# Designing a minibinder against TsaE

Our target is TsaE from Phycisphaerae, a protein involved in making the tRNA modification threonylcarbamoyladenosine. The site is an exposed strand edge, flanked by loops and by hydrophobic residues on nearby helices.

Here is the target sequence: MTLQIISQSLAETLSLGRRIGELARPGQVMALNGPLGAGKTQLVRGIAAGAGVADVSLVSSPTYVLLNIYEKSQHIAAAKTVYHLDAYRIASADQFAAAGFEELIEQDGLVVLEWAARVPELLPADVLTITGEVTGPQSRDWLLTAQGEHSQQLLMQLMSA

And here is our 72-residue starting binder: MRIFVEKLADNLYVVYRVNDDGDVLQRSIVLGSDDDDPTVVYPVKDDDDDNYDIHVRIRPDGTYNVRWIRLN

This is the structural model for those sequences.
């Protein structure tokens, strides 16, 4: 199942992220692809806002960061922690296991994995893949591909909104 | 806001961002590096609307420094 969403501005990209973060059930895994400058960090900031992260200003573009954990608000009952991984610098699945990421990532959070092609063995069968393309100075093309029951339900809810 | 660094494993570190009330708002798992660039940069806006970047530089051996860089 695939959905294309065109964004004409930063605000529209943030709004898309917010919708995704609001609709994603606890435990949703998202693979985020696209070139540098595609707006991936802004999309993650939107997702964090929709999820109910305590302080979305903390969302940043990683450099040597393997995992950012953006803590959920303690004042919002439906809030979800966001686990933002960047596989660009992960050398292997063994390095991931040695870091103990499985113990750090709680089952009720949202997982966003950038550069997922470097560690495909970390992706579950139920995954929402989000691919960004730069189509103009302020315009982006977002292609959303859902595999598995829960990711397909999320994508169907996005189409109904 | 305060920064703490803790070793997880060989060349793997946790950077904690903690608010003034002691709440952990963010944890970052990072690789130590000998590069000249900072390991992680956190943008921050203080109460006076001044913009800062917090540069955390962590070496593979776990030695580190934290610098507040004023942007305006």
């Amino acid at each position: 199942m695939t959905l294309q969403i065109i964004s004409q501005s930063l605000a529209e990209t943030l709004s898309l992220g917010r919708r995704i973060g609001e609709l994603a059930r606890p435990g949703q895994v998202m693979a985020l692809n696209g070139p540098l400058g595609a707006g991936k960090t802004q999309l993650v900031r939107g997702i964090a806002a929709g999820a109910g992260v305590a302080d979305v200003s903390l969302v940043s573009s990683p450099t040597y960061v393997l995992l950012n954990i953006y803590e959920k608000s303690q004042h919002i009952a439906a809030a979800k922690t966001v686990y933002h991984l960047d596989a660009y610098r992960i050398a292997s699945a063994d390095q991931f296991a040695a870091a103990g990421f499985e113990e750090l990532i709680e089952q009720d959070g949202l997982v966003v994995l950038e550069w997922a092609a470097r560690v495909p063995e970390l992706l579950p069968a139920d995954v929402l893949t989000i691919t960004g393309e730069v189509t103009g100075p302020q315009s982006r093309d977002w292609l959303l591909t859902a595999q598995g029951e829960h990711s397909q339900q999320l994508l169907m809810q996005l189409m109904s909104a | 806001m305060r920064i703490f660094v803790e070793k997880l494993a060989d060349n793997l570190y946790v950077v904690y961002r903690v608010n003034d009330d002691g709440d952990v708002l963010q944890r970052s798992i990072v690789l130590g590096s000998d590069d000249d660039d900072p390991t992680v940069v956190y943008p921050v806006k203080d109460d006076d609307d001044d913009n800062y970047d917090i540069h955390v530089r962590i070496r593979p051996d776990g030695t580190y420094n934290v610098r507040w860089i004023r942007l305006n």

Every complex we look at is a computer model, and every binding outcome is a prediction drawn from it, with nothing measured.

The binder lays its third strand, from Leu25 to Leu31, along the target's Tyr64 to Glu71, pairing backbone to backbone. Binder Ile29 rests against the target's Leu67, Phe101 and Leu104, while the neighboring binder strands reach the target's Leu58, Val65 and Ala99.

Edits always refer to binder residues. Each design is built from, and compared with, the best one so far, which we call the reference.

## The paired strand and the helix beside it

We begin with Leu25→Asn, Arg27→Glu and Leu31→Tyr, and the design underperforms in silico. All three original residues hydrogen-bond to the target's backbone, and Arg27 also forms a salt bridge with target Glu71. A glutamate there could repel Glu71, but the model finds no reliable placement for this binder, so we cannot trace the cause.

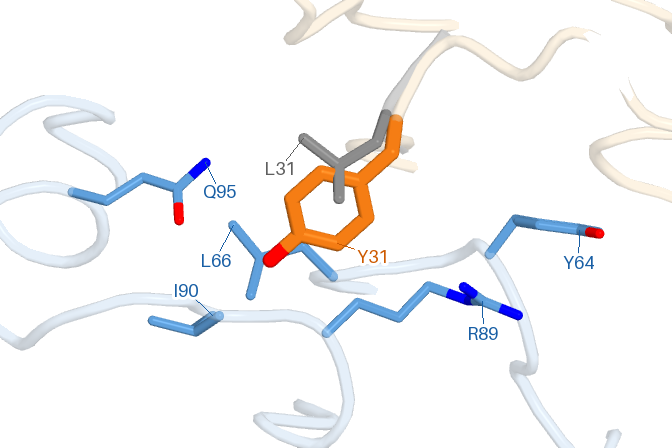
Leu31→Tyr near target Tyr64, Leu66 and Arg89, with the old side chain gray, the new one orange and target residues blue. Only one of the repeated predictions is pictured each time, with dashes for its possible hydrogen bonds; the text goes by what most predictions agree on, which may be fewer bonds.

Next comes Arg27→Val alone, which is predicted to be tolerated, with about the same affinity. The salt bridge disappears, yet valine keeps both the backbone hydrogen bond and the packing with target Ile69. Valine suits a strand, and the charge pair appears dispensable. With no gain, the reference stays.

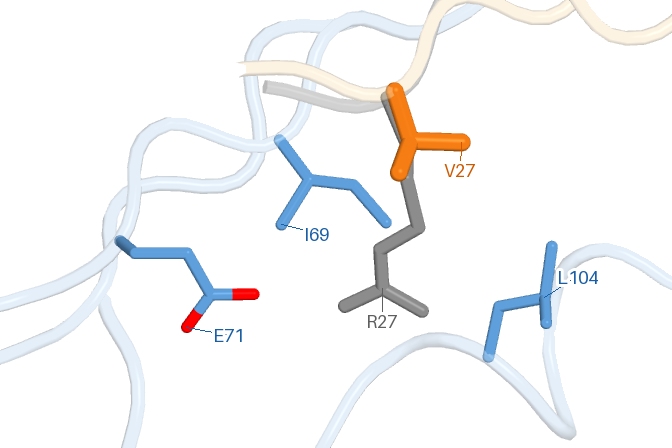
Arg27→Val beside target Ile69, Glu71 and Leu104.

With Leu12→Met, predicted affinity increases. Both side chains sit on the binder's second strand and touch target Ala99, and binder Ser33 and Asp35 actually lose their packing with target Tyr64. Flexible methionine may fit the helix surface better, though the contacts do not explain the gain. This design becomes the reference.

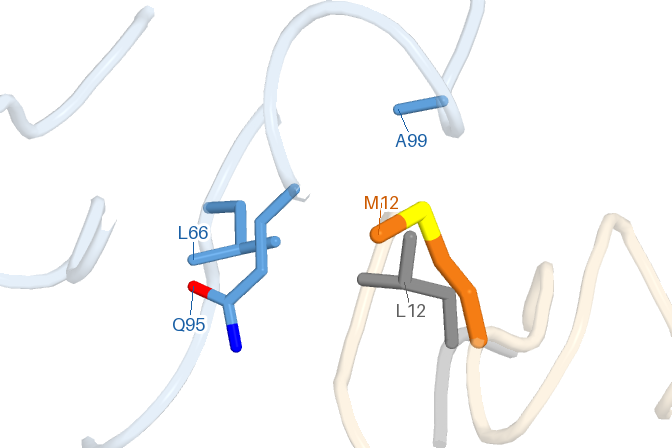
Leu12→Met near target Leu66, Gln95 and Ala99.

Now take Met12→Leu with Asp23→Val and Val24→Ile: predicted affinity decreases. Leucine still meets target Ala99, and the two loop positions only graze target Gln74 and Glu71, before and after. Undoing the methionine edit plausibly contributes, and the greasier loop finds nothing new to hold.

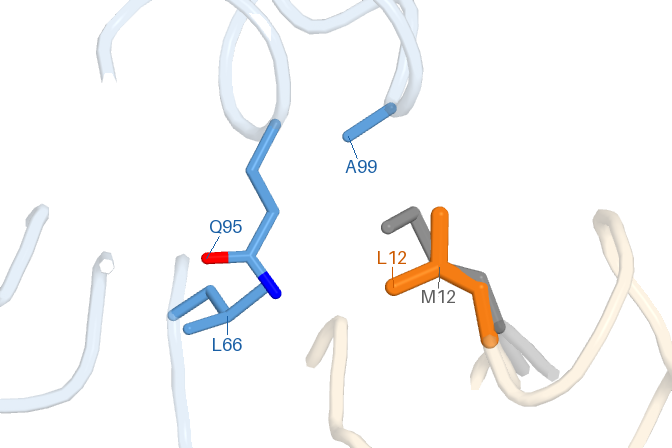
Met12→Leu near target Leu66, Gln95 and Ala99.

## Around the target's Leu58 and Glu71

Leu25→Tyr, on its own, is predicted to be severely damaging. In the reference, Leu25 lies against target Leu58 and makes a backbone hydrogen bond with target Glu71. Tyrosine keeps the first contact and loses the second, which suggests that the ring is awkwardly large for this end of the strand.

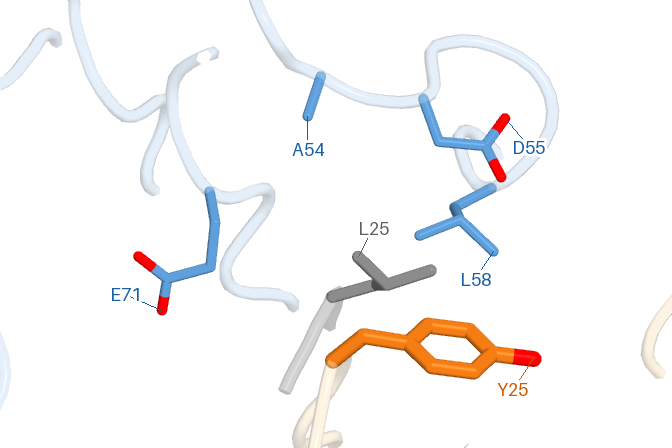
Leu25→Tyr among target Ala54, Asp55, Leu58 and Glu71.

The next design combines Arg17→Lys, Leu25→Phe and Arg27→Lys, and it underperforms in silico by a wide margin. Phenylalanine, like tyrosine, touches target Leu58 but gives up the backbone bond to Glu71. Lys17 largely withdraws from Leu58, Lys27 makes no salt bridge, and binder Gln26 loses its hydrogen bond to target Asn68. The ring is a likely suspect, although we cannot apportion the blame.

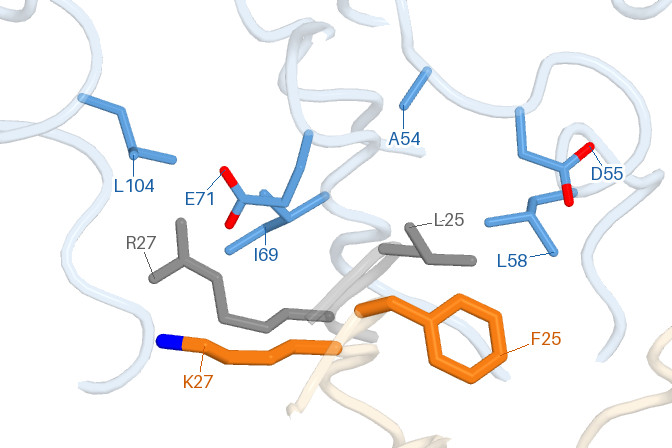
Arg27→Lys and Leu25→Phe near target Leu58, Ile69 and Glu71.

For Leu25→Val, Thr39→Tyr and Pro43→Leu together, predicted affinity is essentially unchanged. Valine preserves the backbone bond to target Glu71 and trades Leu58 for Ala54 and Asp55, while binder Arg17 gains a salt bridge to that aspartate. Position 39 stays peripheral, and Leu43 loosens proline's contact with target Ser60. A compact aliphatic residue seems acceptable at 25, but we keep the reference.

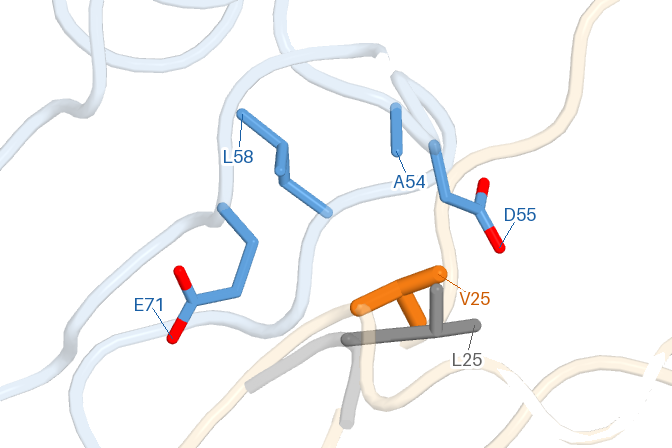
Leu25→Val among target Ala54, Asp55, Leu58 and Glu71.

Consider Met12→Lys, Gln26→Ile and Val40→His, a combination predicted to be damaging. Lysine only skims the target's Ala99 patch. Isoleucine retains the packing with target Leu58 and Tyr70 but cannot replace glutamine's hydrogen bond to Asn68, and histidine leaves target Val65. The whole binder shifts, perhaps because each new side chain mismatches the polarity of its surroundings.

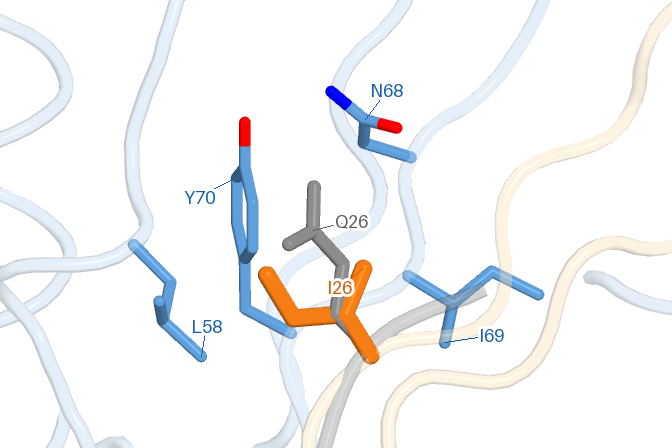
Gln26→Ile beside target Leu58, Asn68 and Tyr70.

## The Tyr64 loop and the far end of the strand

Our next design carries Met12→Leu, Pro38→Val and Asp49→Gly, and it strongly outperforms the reference in silico. Leucine keeps the contact with target Ala99, and position 49 has no lasting target contact either way. Pro38 hardly reached the target's loop, whereas Val38 settles against Tyr64. Binder Val30 moves from target Val65 to Tyr64, and binder Tyr42 picks up target Pro62.

Replacing proline may let the fourth strand sit better against this loop, though no design isolates that edit. All three edits carry forward into the new reference.

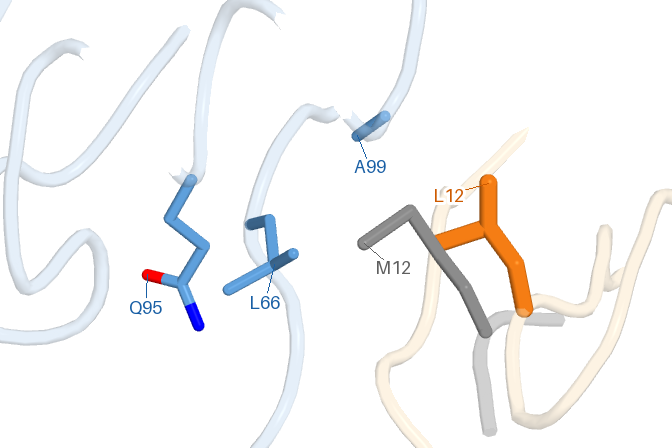
Met12→Leu, shown with target Leu66, Gln95 and Ala99.

When we make Val24→Glu, Arg27→Asp and Val30→Ile, predicted affinity decreases sharply. The reference residues lie near target Glu71, Ile69 and Tyr64, respectively, but the edited binder has no dependable pose to compare. Two new acids near Glu71 suggest repulsion, echoing the earlier glutamate at 27.

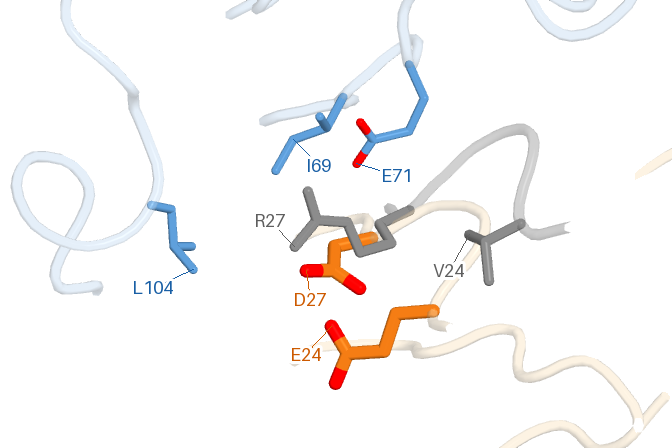
Arg27→Asp and Val24→Glu near target Ile69 and Glu71.

Arg17→His, Val24→Arg and Leu25→Tyr together are predicted to be highly damaging. Yet histidine still meets target Leu58, and Arg24 gains a salt bridge with target Glu71. Tyr25 even keeps its backbone bond this time, so losing that bond cannot be the whole story for rings at 25. Crowding remains plausible, but the contacts do not account for the drop.

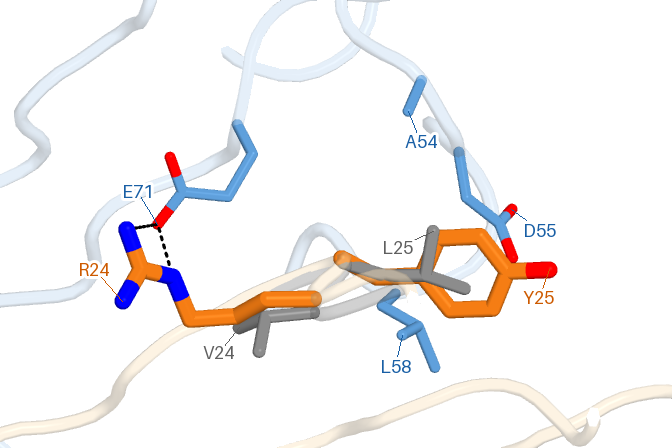
Leu25→Tyr and Val24→Arg near target Asp55, Leu58 and Glu71.

With Leu25→Lys, Leu31→Tyr and Thr39→Asn, the design underperforms badly in silico. Lysine holds the backbone bond to target Glu71 but leaves Leu58 for Ala54. Tyr31 stays on target Leu66 and reaches Gln95, yet loses the backbone bond to Tyr64, while position 39 remains marginal. Both ends of the paired strand change, and either could be responsible.

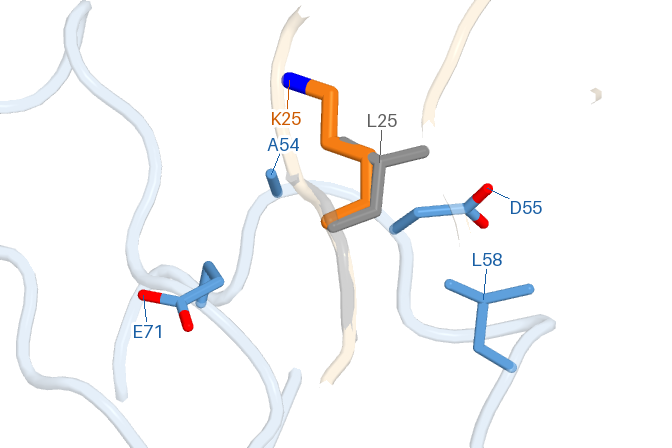
Leu25→Lys among target Ala54, Asp55, Leu58 and Glu71.

## The binder's flanking strands

Arg17→Trp alone is predicted to be tolerated, with no real change in affinity. The indole covers target Leu58 as arginine's long side chain did, so charge seems unnecessary here. Elsewhere, some packing with target Val65, Ala99 and Phe101 is lost, and the reference stands.

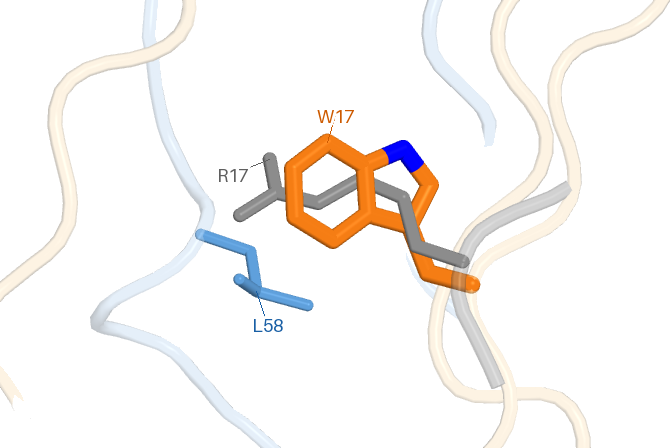
Arg17→Trp against target Leu58.

We turn to Leu8→Phe, Leu12→Ala and Arg17→Ile, for which predicted affinity decreases. Phe8 makes new contact with target Gly100 and Leu104, but alanine no longer reaches Ala99 and isoleucine scarcely meets Leu58. Binder Leu31 also loses its backbone bond to target Tyr64. The added ring apparently cannot offset these losses.

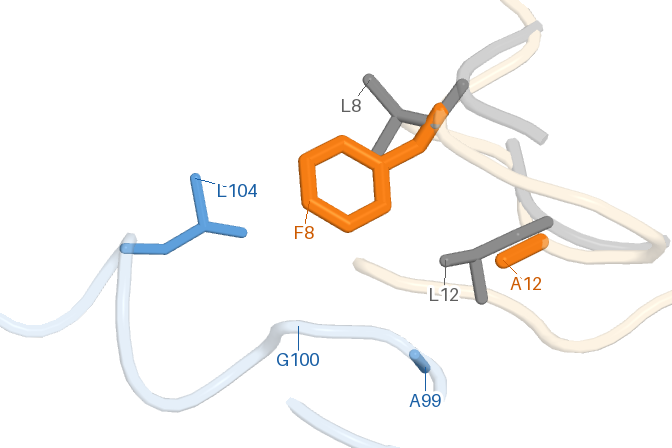
Leu8→Phe and Leu12→Ala near target Ala99, Gly100 and Leu104.

The single edit Val41→Phe is predicted to be damaging. Valine only brushes target Pro62, while phenylalanine lies against Tyr64. An added contact does not explain a loss; perhaps the ring strains the binder's strand or crowds the target's loop.

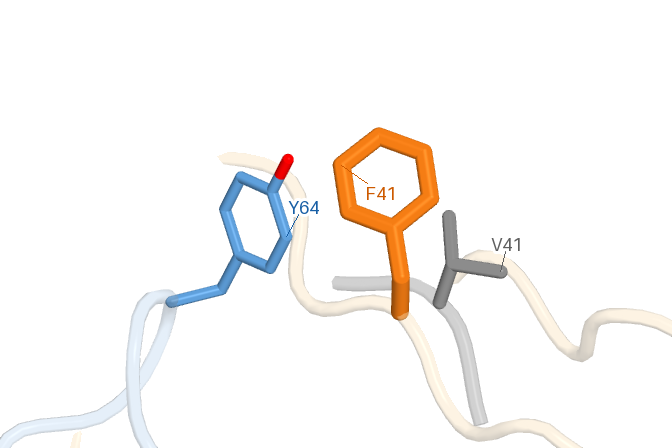
Val41→Phe beside target Tyr64.

A design with Val38→Asp, Thr39→Asp and Val41→Asp underperforms in silico. Positions 38 and 41 fall away from the target, and 39 remains at the fringe. Binder Val30 and Leu31 lose their hold on target Tyr64, and binder Val40 leaves Pro62. Aspartate is a poor strand former, and clustered charges probably suit this largely nonpolar surface badly.

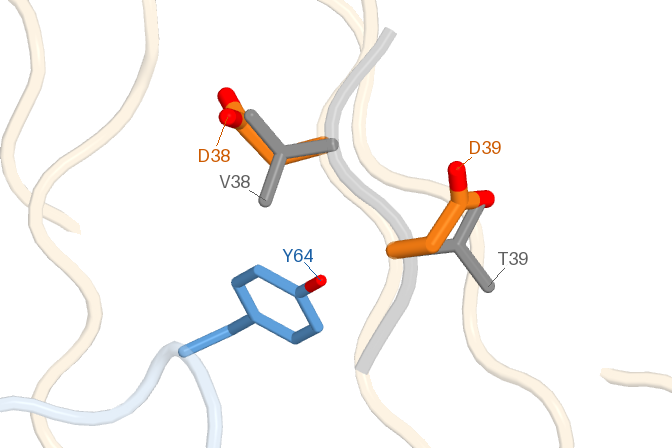
Thr39→Asp and Val38→Asp near target Tyr64.

## What this surface asks of a binder

The best design overall differs from the start only by Pro38→Val and Asp49→Gly, since position 12 returns to leucine. Its predicted affinity is much higher, and its interface is modeled with confidence.

Here is its sequence: MRIFVEKLADNLYVVYRVNDDGDVLQRSIVLGSDDDDVTVVYPVKDDDGDNYDIHVRIRPDGTYNVRWIRLN

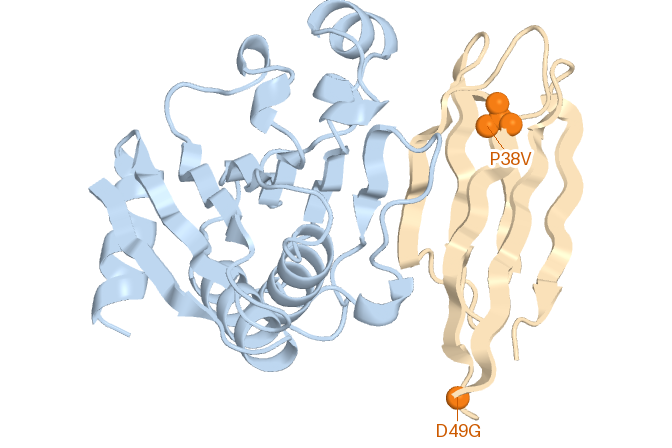
The final complex, with the target pale blue, the binder pale orange and side chains that differ from the start as orange spheres.

The predictions favor a binder strand that pairs with the target's edge through positions 25, 27, 29 and 31. Position 25 does best with leucine, or possibly valine, and 27 accepts arginine or valine. Ile29, never varied, fills the target's hydrophobic patch, Leu31 covers target Leu66, and Gln26 and Ser28 supply polar partners for target Asn68.

On the flanks, the models favor leucine or methionine at 12 to reach target Ala99, and arginine or tryptophan at 17 to cover target Leu58. They also favor valines at 30, 38 and 40, with Tyr42 alongside, against the target's Pro62 to Val65 loop.

The clearest things to avoid are tyrosine at 25 and phenylalanine at 41, each predicted to be damaging on its own. Combined edits also argue against phenylalanine or lysine at 25, tyrosine at 31, alanine or lysine at 12, acids facing target Glu71, and a cluster of aspartates beside target Tyr64.